# An antibody Fv against an ASCH domain protein

Let's begin with our starting design, an antibody Fv: VH: EVQLVESGGGLVQPGGSLRLSCAASGFTFSDFYMNWVRQAPGKGLEWVGEIRIKVLSYTTHYAESVKGRFTISRDDSKNSLYLQMNSLKTEDTAVYYCARKPLGPDDDYPEEWLKQPWGQGTTVTVSS VL: DIVMTQTPLSLSVTPGQPASISCKSSQSYLYLTNKMPINWVLQKPGQSPQRLIYEVFFRDSGVPDRFSGSGSGTDFTLKISRVEAEDVGVYYCMQQGVLSTFGQGTKLEIK

It sits against an ASCH domain-containing protein from Bacillales: MEHKMRLYDKPFQLMLAGTKTVEIRLNDEKRQAVQNGDTIQFTNLENADQSFKVEVLERVQFDSFQELLKYYDNEEIGVPEDYQLSQKLAEIYQIYSQAEELEYGAVSFRVKRIE

This is the structural model for those sequences.
Amino acid sequence: MEHKMRLYDKPFQLMLAGTKTVEIRLNDEKRQAVQNGDTIQFTNLENADQSFKVEVLERVQFDSFQELLKYYDNEEIGVPEDYQLSQKLAEIYQIYSQAEELEYGAVSFRVKRIE
Amino acid sequence: EVQLVESGGGLVQPGGSLRLSCAASGFTFSDFYMNWVRQAPGKGLEWVGEIRIKVLSYTTHYAESVKGRFTISRDDSKNSLYLQMNSLKTEDTAVYYCARKPLGPDDDYPEEWLKQPWGQGTTVTVSS
Amino acid sequence: DIVMTQTPLSLSVTPGQPASISCKSSQSYLYLTNKMPINWVLQKPGQSPQRLIYEVFFRDSGVPDRFSGSGSGTDFTLKISRVEAEDVGVYYCMQQGVLSTFGQGTKLEIK
Repeated sequence: MEHKMRLYDKPFQLMLAGTKTVEIRLNDEKRQAVQNGDTIQFTNLENADQSFKVEVLERVQFDSFQELLKYYDNEEIGVPEDYQLSQKLAEIYQIYSQAEELEYGAVSFRVKRIE
Repeated sequence: EVQLVESGGGLVQPGGSLRLSCAASGFTFSDFYMNWVRQAPGKGLEWVGEIRIKVLSYTTHYAESVKGRFTISRDDSKNSLYLQMNSLKTEDTAVYYCARKPLGPDDDYPEEWLKQPWGQGTTVTVSS
Repeated sequence: DIVMTQTPLSLSVTPGQPASISCKSSQSYLYLTNKMPINWVLQKPGQSPQRLIYEVFFRDSGVPDRFSGSGSGTDFTLKISRVEAEDVGVYYCMQQGVLSTFGQGTKLEIK
């Protein structure tokens, strides 16, 4: 199946370049529908004419973003190597509440570019 | 037509209590997070707090200035949002607005869900 | 708590000239967020607030295209390409994440 998601320019360019290979989301109902082998089309929120497609290689579900962040290297998820866990959690918890994390959990998608 | 109408404002002494209401119509109220925002006379806008939806157990978040004194609640069967204000202070004097929190453009939500309607406000005066 | 710092706090602009308002956030929205919940809100004299721009870039329905938003990371800007008399009021940036925070406001006047 094909899914559509959006990224702001910085994570978009990192994934396009192939240095960011893992996308992180709240495991809400829309993300629960994404399976291994599915396609995601990412569109640049800062320039809607830019997009690319990826294949989902591996979907991994976590009870928390902390567990997810400890599972991956900073480069895989597209953050600077010197980012500490607290800095990563601070960015995430500005957009996802801990109540949402408790209700839904976190999910990662390991992807490879196909267009 | 989306409408939000605040009520319940008035004059109250310091240390007193007051309950504000917001009546919503023209949209599926139970699907949206709701906010209270206030504006003291001659001052800027200040966010007061937010209440989430049933699937998130109606969790609430508050500005530090009101935490412990104000309680937000909602009744989805009545399309109503409430603000219970206790231990009122003179600095709580303001016009209080209710506002719907839009979902962001992360996914392709309908345009109606992206809008952020505001009410007309209700005035609370805390004075001796 | 996230602090939103606006500059300038007031503007006096000749009609037809451009205007620019800056907003700096104490929290970066750059690497792990799929949202930049930075909005611009206008309050015209005697009126309730109304949103102009959401998610940094997107104009609400009915907002003239002379208004534009830009920015990333911690630095965000609202631009008006040609100021008109109807643009008077106070402009607020706000972040609207799990908690919400308004900037101090920028009063725009015609002179």

Numbering is sequential along each chain, and residues without a heavy-chain or light-chain label belong to the target. Every structure and binding outcome here is a computational estimate, and none has been measured.

CDR-L1 spreads across target Y8, V79 and the helix carrying E91 and I95. CDR-L2 covers Y8, L45 and E46, while CDR-L3 pairs with the backbone of Q94. CDR-H1 and CDR-H2 meet an acidic patch around E100, and CDR-H3 offers aspartates to basic R25, K30 and R31.

Each variant is built on, and compared with, the best design so far, which we'll call the reference.

## Variant 1

With heavy-chain G104F and light-chain T33S installed, the Fv is predicted to be a superior binder. Light-chain T33 only grazes target Y8, E91 and I95, whereas the smaller serine settles against I95, perhaps because space is tight. Heavy-chain position 104 makes no lasting contact before or after. We cannot divide the credit, and both substitutions carry forward.

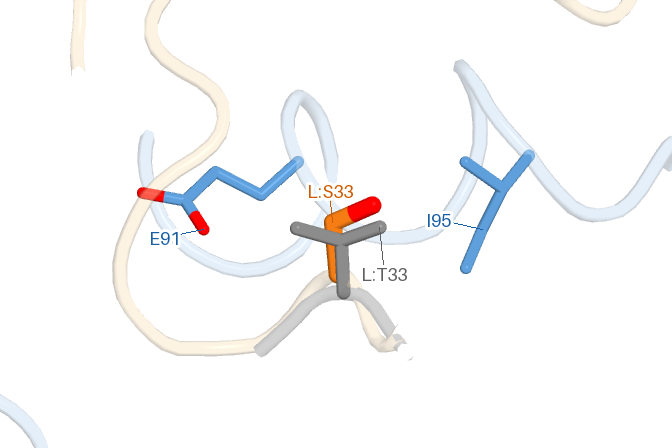
Light-chain T33S beside target E91 and I95, with the old side chain gray, the new one orange and target residues blue. Each close-up shows one of several predicted models, with close polar atoms joined by dashes; a bond that most other predictions lack is treated as absent in the text.

## Variant 2

The heavy-chain T59Q and D108Q variant shows weaker predicted binding than the reference. Heavy-chain Q59 rests more fully on target A99, but position 108 loses its charge and drifts from K30 toward K4. The backbone hydrogen bond from heavy-chain P105 to target R6 also disappears, which may outweigh the added packing.

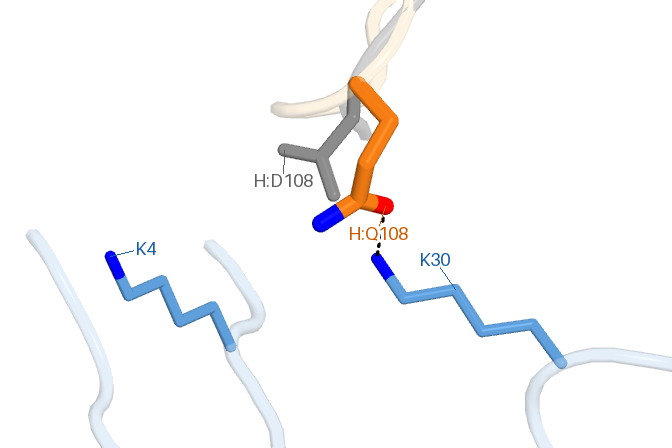
Heavy-chain D108Q with target K4 and K30.

## Variant 3

Together, heavy-chain Y33E and T59I with light-chain S28N and F58L are modelled as an affinity-reducing change. Heavy-chain Y33 gives up its hydrogen bond to target E100, and a glutamate plausibly suits that acidic neighborhood poorly. Light-chain L58 only skims target L45, where the phenylalanine sat firmly. We keep the reference.

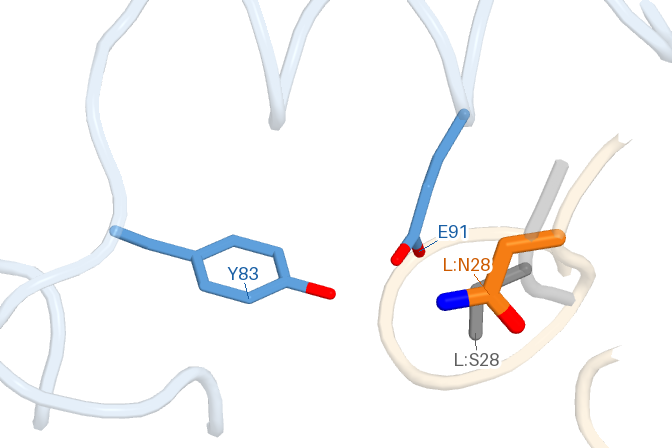
Light-chain S28N with target Y83 and E91.

## Variant 4

Following heavy-chain D108Y and light-chain S28R, predicted affinity is roughly maintained. Where the aspartate brushed target K30, the tyrosine lies against K4 and R6 and hydrogen-bonds to T43. The new arginine remains peripheral. Extra contacts bring no clear gain here, so neither substitution is kept.

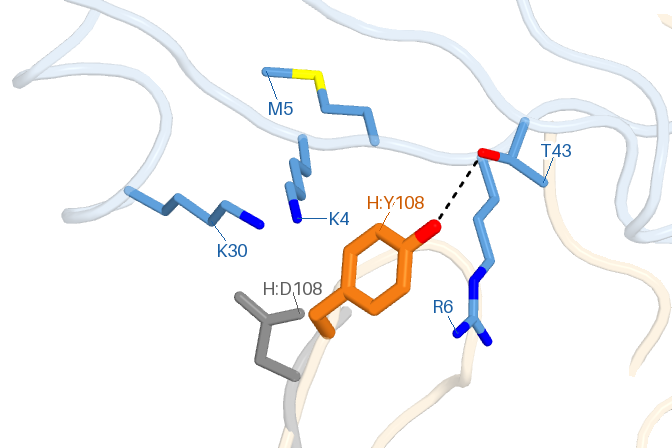
Heavy-chain D108Y among target K4, R6, K30 and T43.

## Variant 5

With heavy-chain D107E and light-chain L32H, M36F and V98M, the Fv is expected to bind far less tightly. The pose shifts. Light-chain position 32 leaves the largely hydrophobic site formed by target I77, V79, K88 and I92, position 36 leaves Y8, and position 98 loses its backbone bond to Q94. Several anchors go at once, so we cannot single out a culprit.

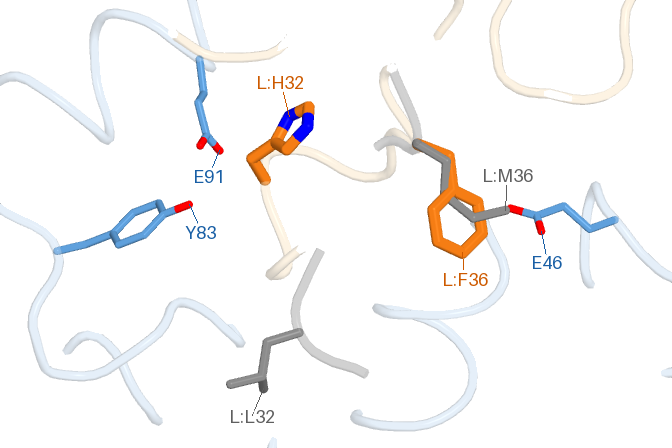
Light-chain L32H and M36F near target E46, Y83 and E91, with the old binder overlaid on the new pose.

## Variant 6

The computed effect of light-chain Y29E and F57A on binding is strongly detrimental. The tyrosine lay against target Q94, and the phenylalanine against Y8 and E46. Now the pose shifts, the glutamate meets K10, and the alanine scarcely reaches L45. Those broad aromatic surfaces probably help hold the light chain in place.

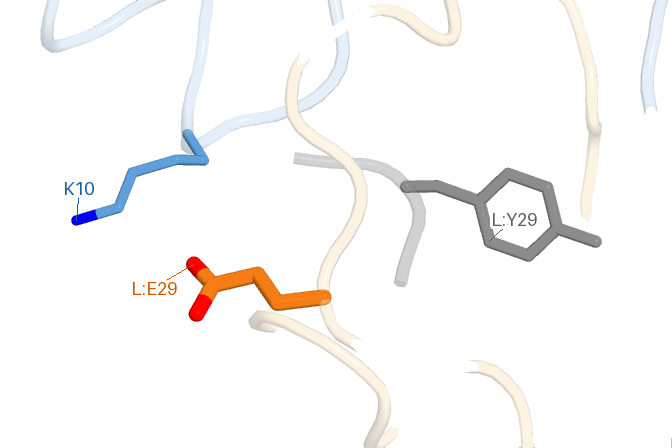
Light-chain Y29E near target K10, with the old binder overlaid on the new pose.

## Variant 7

With heavy-chain V55Y and D108Q and light-chain F57M and V98S installed, we predict a much inferior binder. The substitutions replace residues that contact target E103, Y8, E46 and the stretch from Q94 to S97. The complex can no longer be placed reliably, so contacts cannot tell us why.

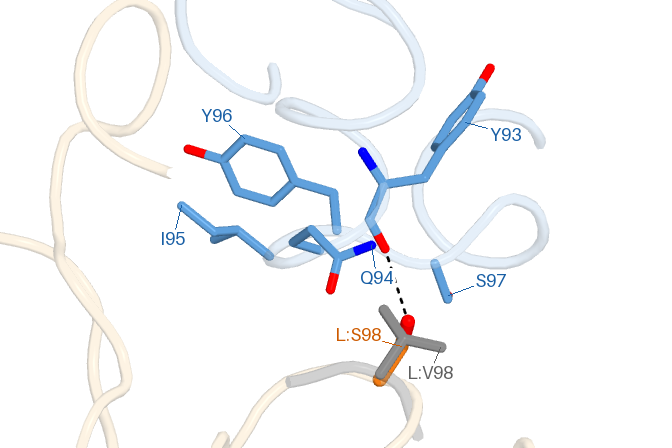
Light-chain V98S with target Y93 through S97.

## Variant 8

The variant with heavy-chain P105L and light-chain Y31W is expected to show stronger binding than the reference. The leucine keeps the backbone bond to target R6 and adds hydrophobic contact with L45. The tryptophan preserves the tyrosine's contacts with K10, V79, P80 and Y83 and its backbone bond to E91, and now also leans on E91. Both plausibly bury more surface, and both join the reference.

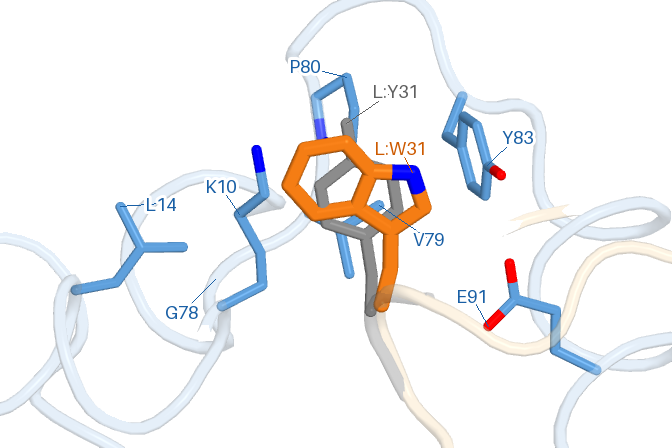
Light-chain Y31W among target K10, V79, P80, Y83 and E91.

## Variant 9

Heavy-chain R52L and L105P with light-chain L30P and W31Y make a roughly affinity-neutral change in the prediction. This reverses the previous pair and removes the arginine's hydrogen bond to target S97 and salt bridge to E100. New packing by light-chain P30 on E91 and heavy-chain Y33 on E100 may compensate, though the contacts don't fully explain the tie. The reference stands.

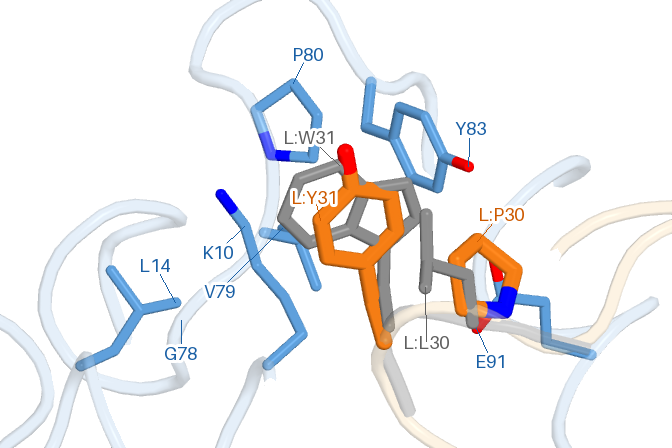
Light-chain W31Y and L30P among target K10, V79, P80, Y83 and E91.

## Variant 10

Following heavy-chain D31K, R52L and V55K and light-chain L32I, predicted affinity increases. Heavy-chain V55 simply touched target E103; the lysine forms salt bridges with E29 and E103 and lies along Y104. Light-chain I32 keeps target I92 while trading V79 and K88 for E91 and I95. Heavy-chain K31 makes no stable contact, and heavy-chain L52 again forfeits the arginine's bonds. Charge pairing is an attractive explanation, but it isn't isolated. All four carry forward.

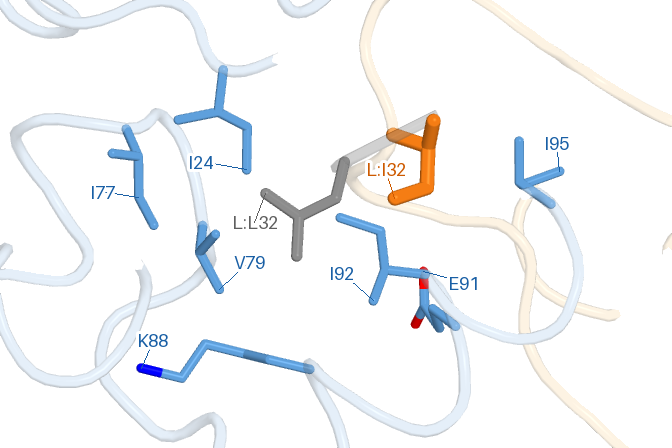
Light-chain L32I among target V79, K88, E91, I92 and I95.

## Variant 11

With heavy-chain Y33N and D106S and light-chain S28T and P37T, the Fv is expected to bind less tightly. Heavy-chain S106 gains backbone bonds to target R6 and R25. However, heavy-chain position 33 again loses its bond to E100, and light-chain W31 loses packing against I24, K88 and E91. The losses apparently dominate.

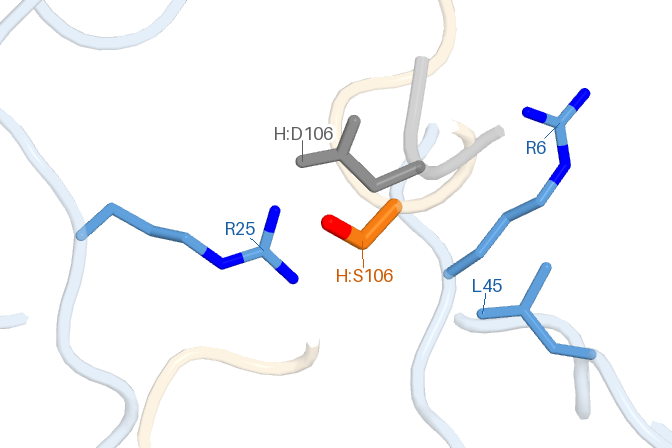
Heavy-chain D106S with target R6, R25 and L45.

## Variant 12

The modelled effect of heavy-chain L105I with light-chain S28N, L30Y and I32E on binding is about neutral. Heavy-chain I105 does the leucine's job. Light-chain E32 gives up target E91 and I92, while light-chain N28 hydrogen-bonds to Y83 and light-chain Y30 moves from Y83 onto K10 and P80. These changes may cancel out, and we keep the reference.

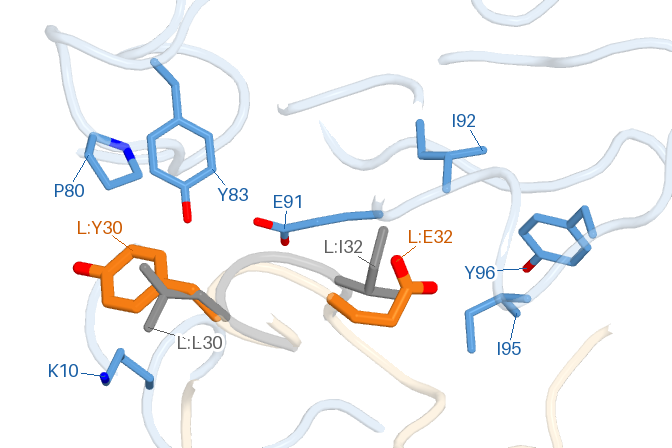
Light-chain L30Y and I32E among target K10, P80, Y83, E91, I92 and I95.

## Variant 13

With heavy-chain D107P and light-chain N34S installed, the prediction is a far inferior binder. The aspartate held a salt bridge to target R31 and a backbone bond to R6. Proline, with neither a charge nor an amide hydrogen, loses both and rests on K4. Light-chain S34 still meets R25, but light-chain W31 slips away from I24, K88 and I92, so either loop could be responsible.

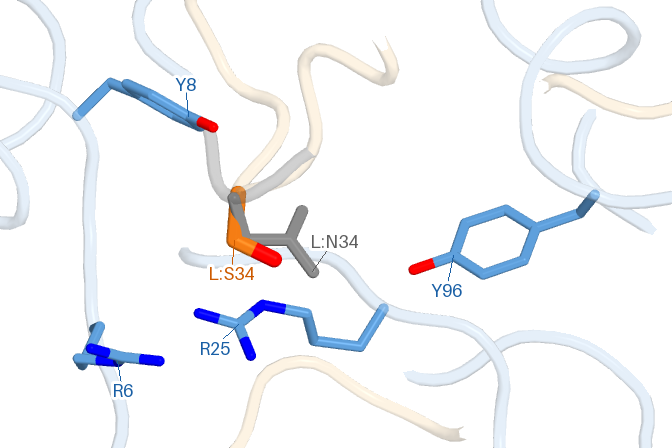
Light-chain N34S with target R6, Y8, R25 and Y96.

## Variant 14

The light-chain S33R and K35Y variant shows much weaker predicted binding than the reference. By now, light-chain S33 pairs its backbone with target Y8, nestles against P11 and hydrogen-bonds to E23. Arginine loses all of this and, although it bonds to Y96, brings its positive charge close to R25. Meanwhile, light-chain Y35 retains I95 but loses Y96.

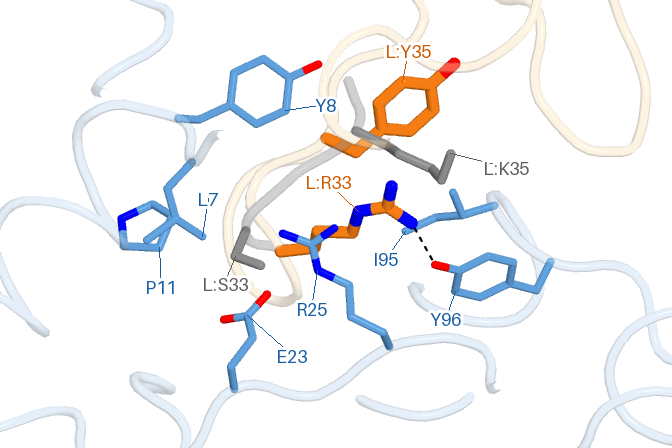
Light-chain S33R and K35Y among target Y8, P11, E23, R25, I95 and Y96.

## Variant 15

Light-chain S28L, N34I, P37Q and F57I are computed to be a sharply affinity-reducing change. Light-chain position 34 moves from target R25 to hydrophobic I92, I95 and Y96, position 37 leaves I95, and position 57 exchanges Y8 and E46 for L45. Light-chain L30 also loses its hold on Y83 and E91, suggesting that CDR-L1 is seated differently.

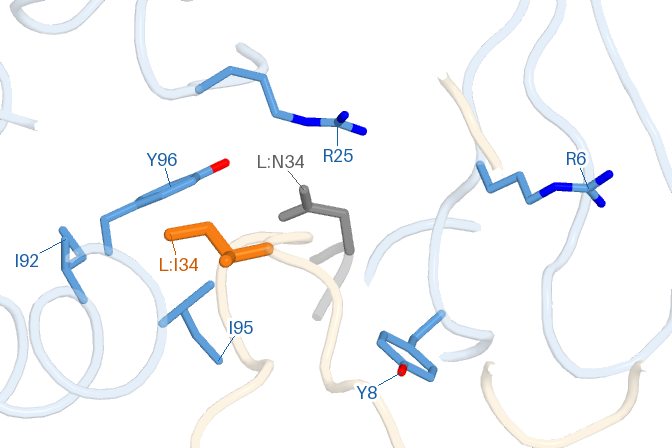
Light-chain N34I among target R25, I92, I95 and Y96.

## Variant 16

With heavy-chain L56Y, L105Q and D106I and light-chain M36V, we expect the Fv to bind much less tightly. Heavy-chain Y56 adds target A99 and Y104 to its contacts, but heavy-chain Q105 loses R6 and L45, with heavy-chain I106 taking over L45. Light-chain V36 makes a backbone bond to Y8, yet positions 36 and 58 both stop packing against it. Disturbing these neighboring sites probably costs more than the tyrosine adds.

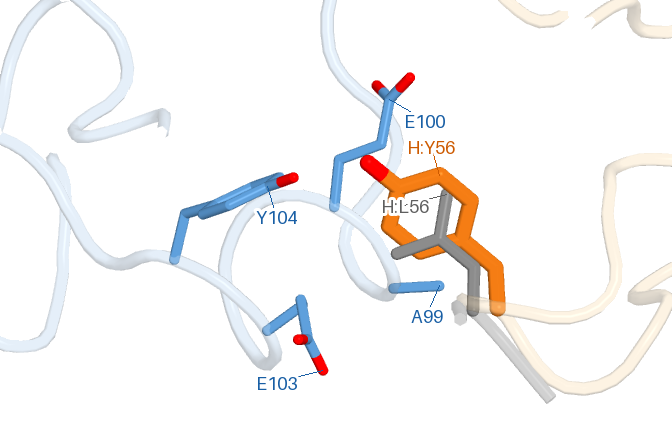
Heavy-chain L56Y with target A99, E100, E103 and Y104.

## Variant 17

The predicted effect of light-chain S33R and P37S on binding is severely detrimental. This time the arginine lies against target Y8 and I95, again without the serine's bonds to Y8 and E23, while light-chain S37 lets go of I95. Repulsion from R25 therefore cannot explain both arginine variants. Losing a snug polar fit is the likelier common cause.

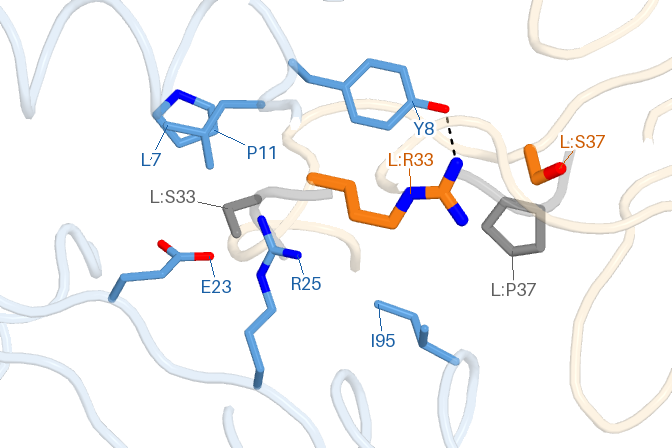
Light-chain S33R and P37S among target Y8, P11, E23, R25 and I95.

## What this target wants

The best design overall is variant 10: VH: EVQLVESGGGLVQPGGSLRLSCAASGFTFSKFYMNWVRQAPGKGLEWVGEILIKKLSYTTHYAESVKGRFTISRDDSKNSLYLQMNSLKTEDTAVYYCARKPLFLDDDYPEEWLKQPWGQGTTVTVSS VL: DIVMTQTPLSLSVTPGQPASISCKSSQSYLWISNKMPINWVLQKPGQSPQRLIYEVFFRDSGVPDRFSGSGSGTDFTLKISRVEAEDVGVYYCMQQGVLSTFGQGTKLEIK

It carries heavy-chain D31K, R52L, V55K, G104F and P105L, and light-chain Y31W, L32I and T33S. Its predicted binding is far better than the starting design's, and its interface is modelled with confidence.

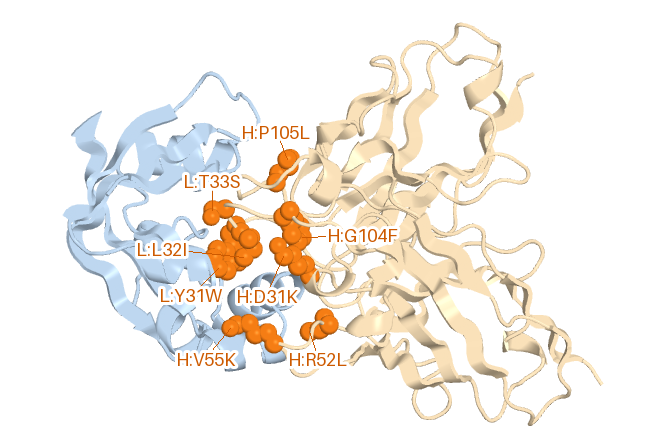
The final complex, with the target pale blue, the binder pale orange and side chains that differ from the start as orange spheres.

So what do we take away? Substitutions always came in groups, so each preference is an inference.

On the light chain, the predictions favor a closely seated CDR-L1. That means an aromatic at position 31 against target V79 and Y83, and a small polar residue at 33 facing Y8 and E23. An aliphatic residue at 32 suits target I92, although one combination tolerates glutamate. They also favor keeping light-chain N34 by R25, light-chain M36 and F57 around Y8, light-chain P37 on I95, and light-chain V98 along Q94.

On the heavy chain, they favor tyrosine at 33 to bond with target E100, and lysine at 55 between E29 and E103. Position 105 suits a nonpolar residue that meets L45 while its backbone holds R6, and position 107 suits an aspartate opposite R31.

They disfavor arginine at light-chain 33, removing the ring at light-chain 57 or heavy-chain 33, and proline at heavy-chain 107. Above all, they favor adding contacts while leaving the grip on target R6, Y8 and the E91 helix intact.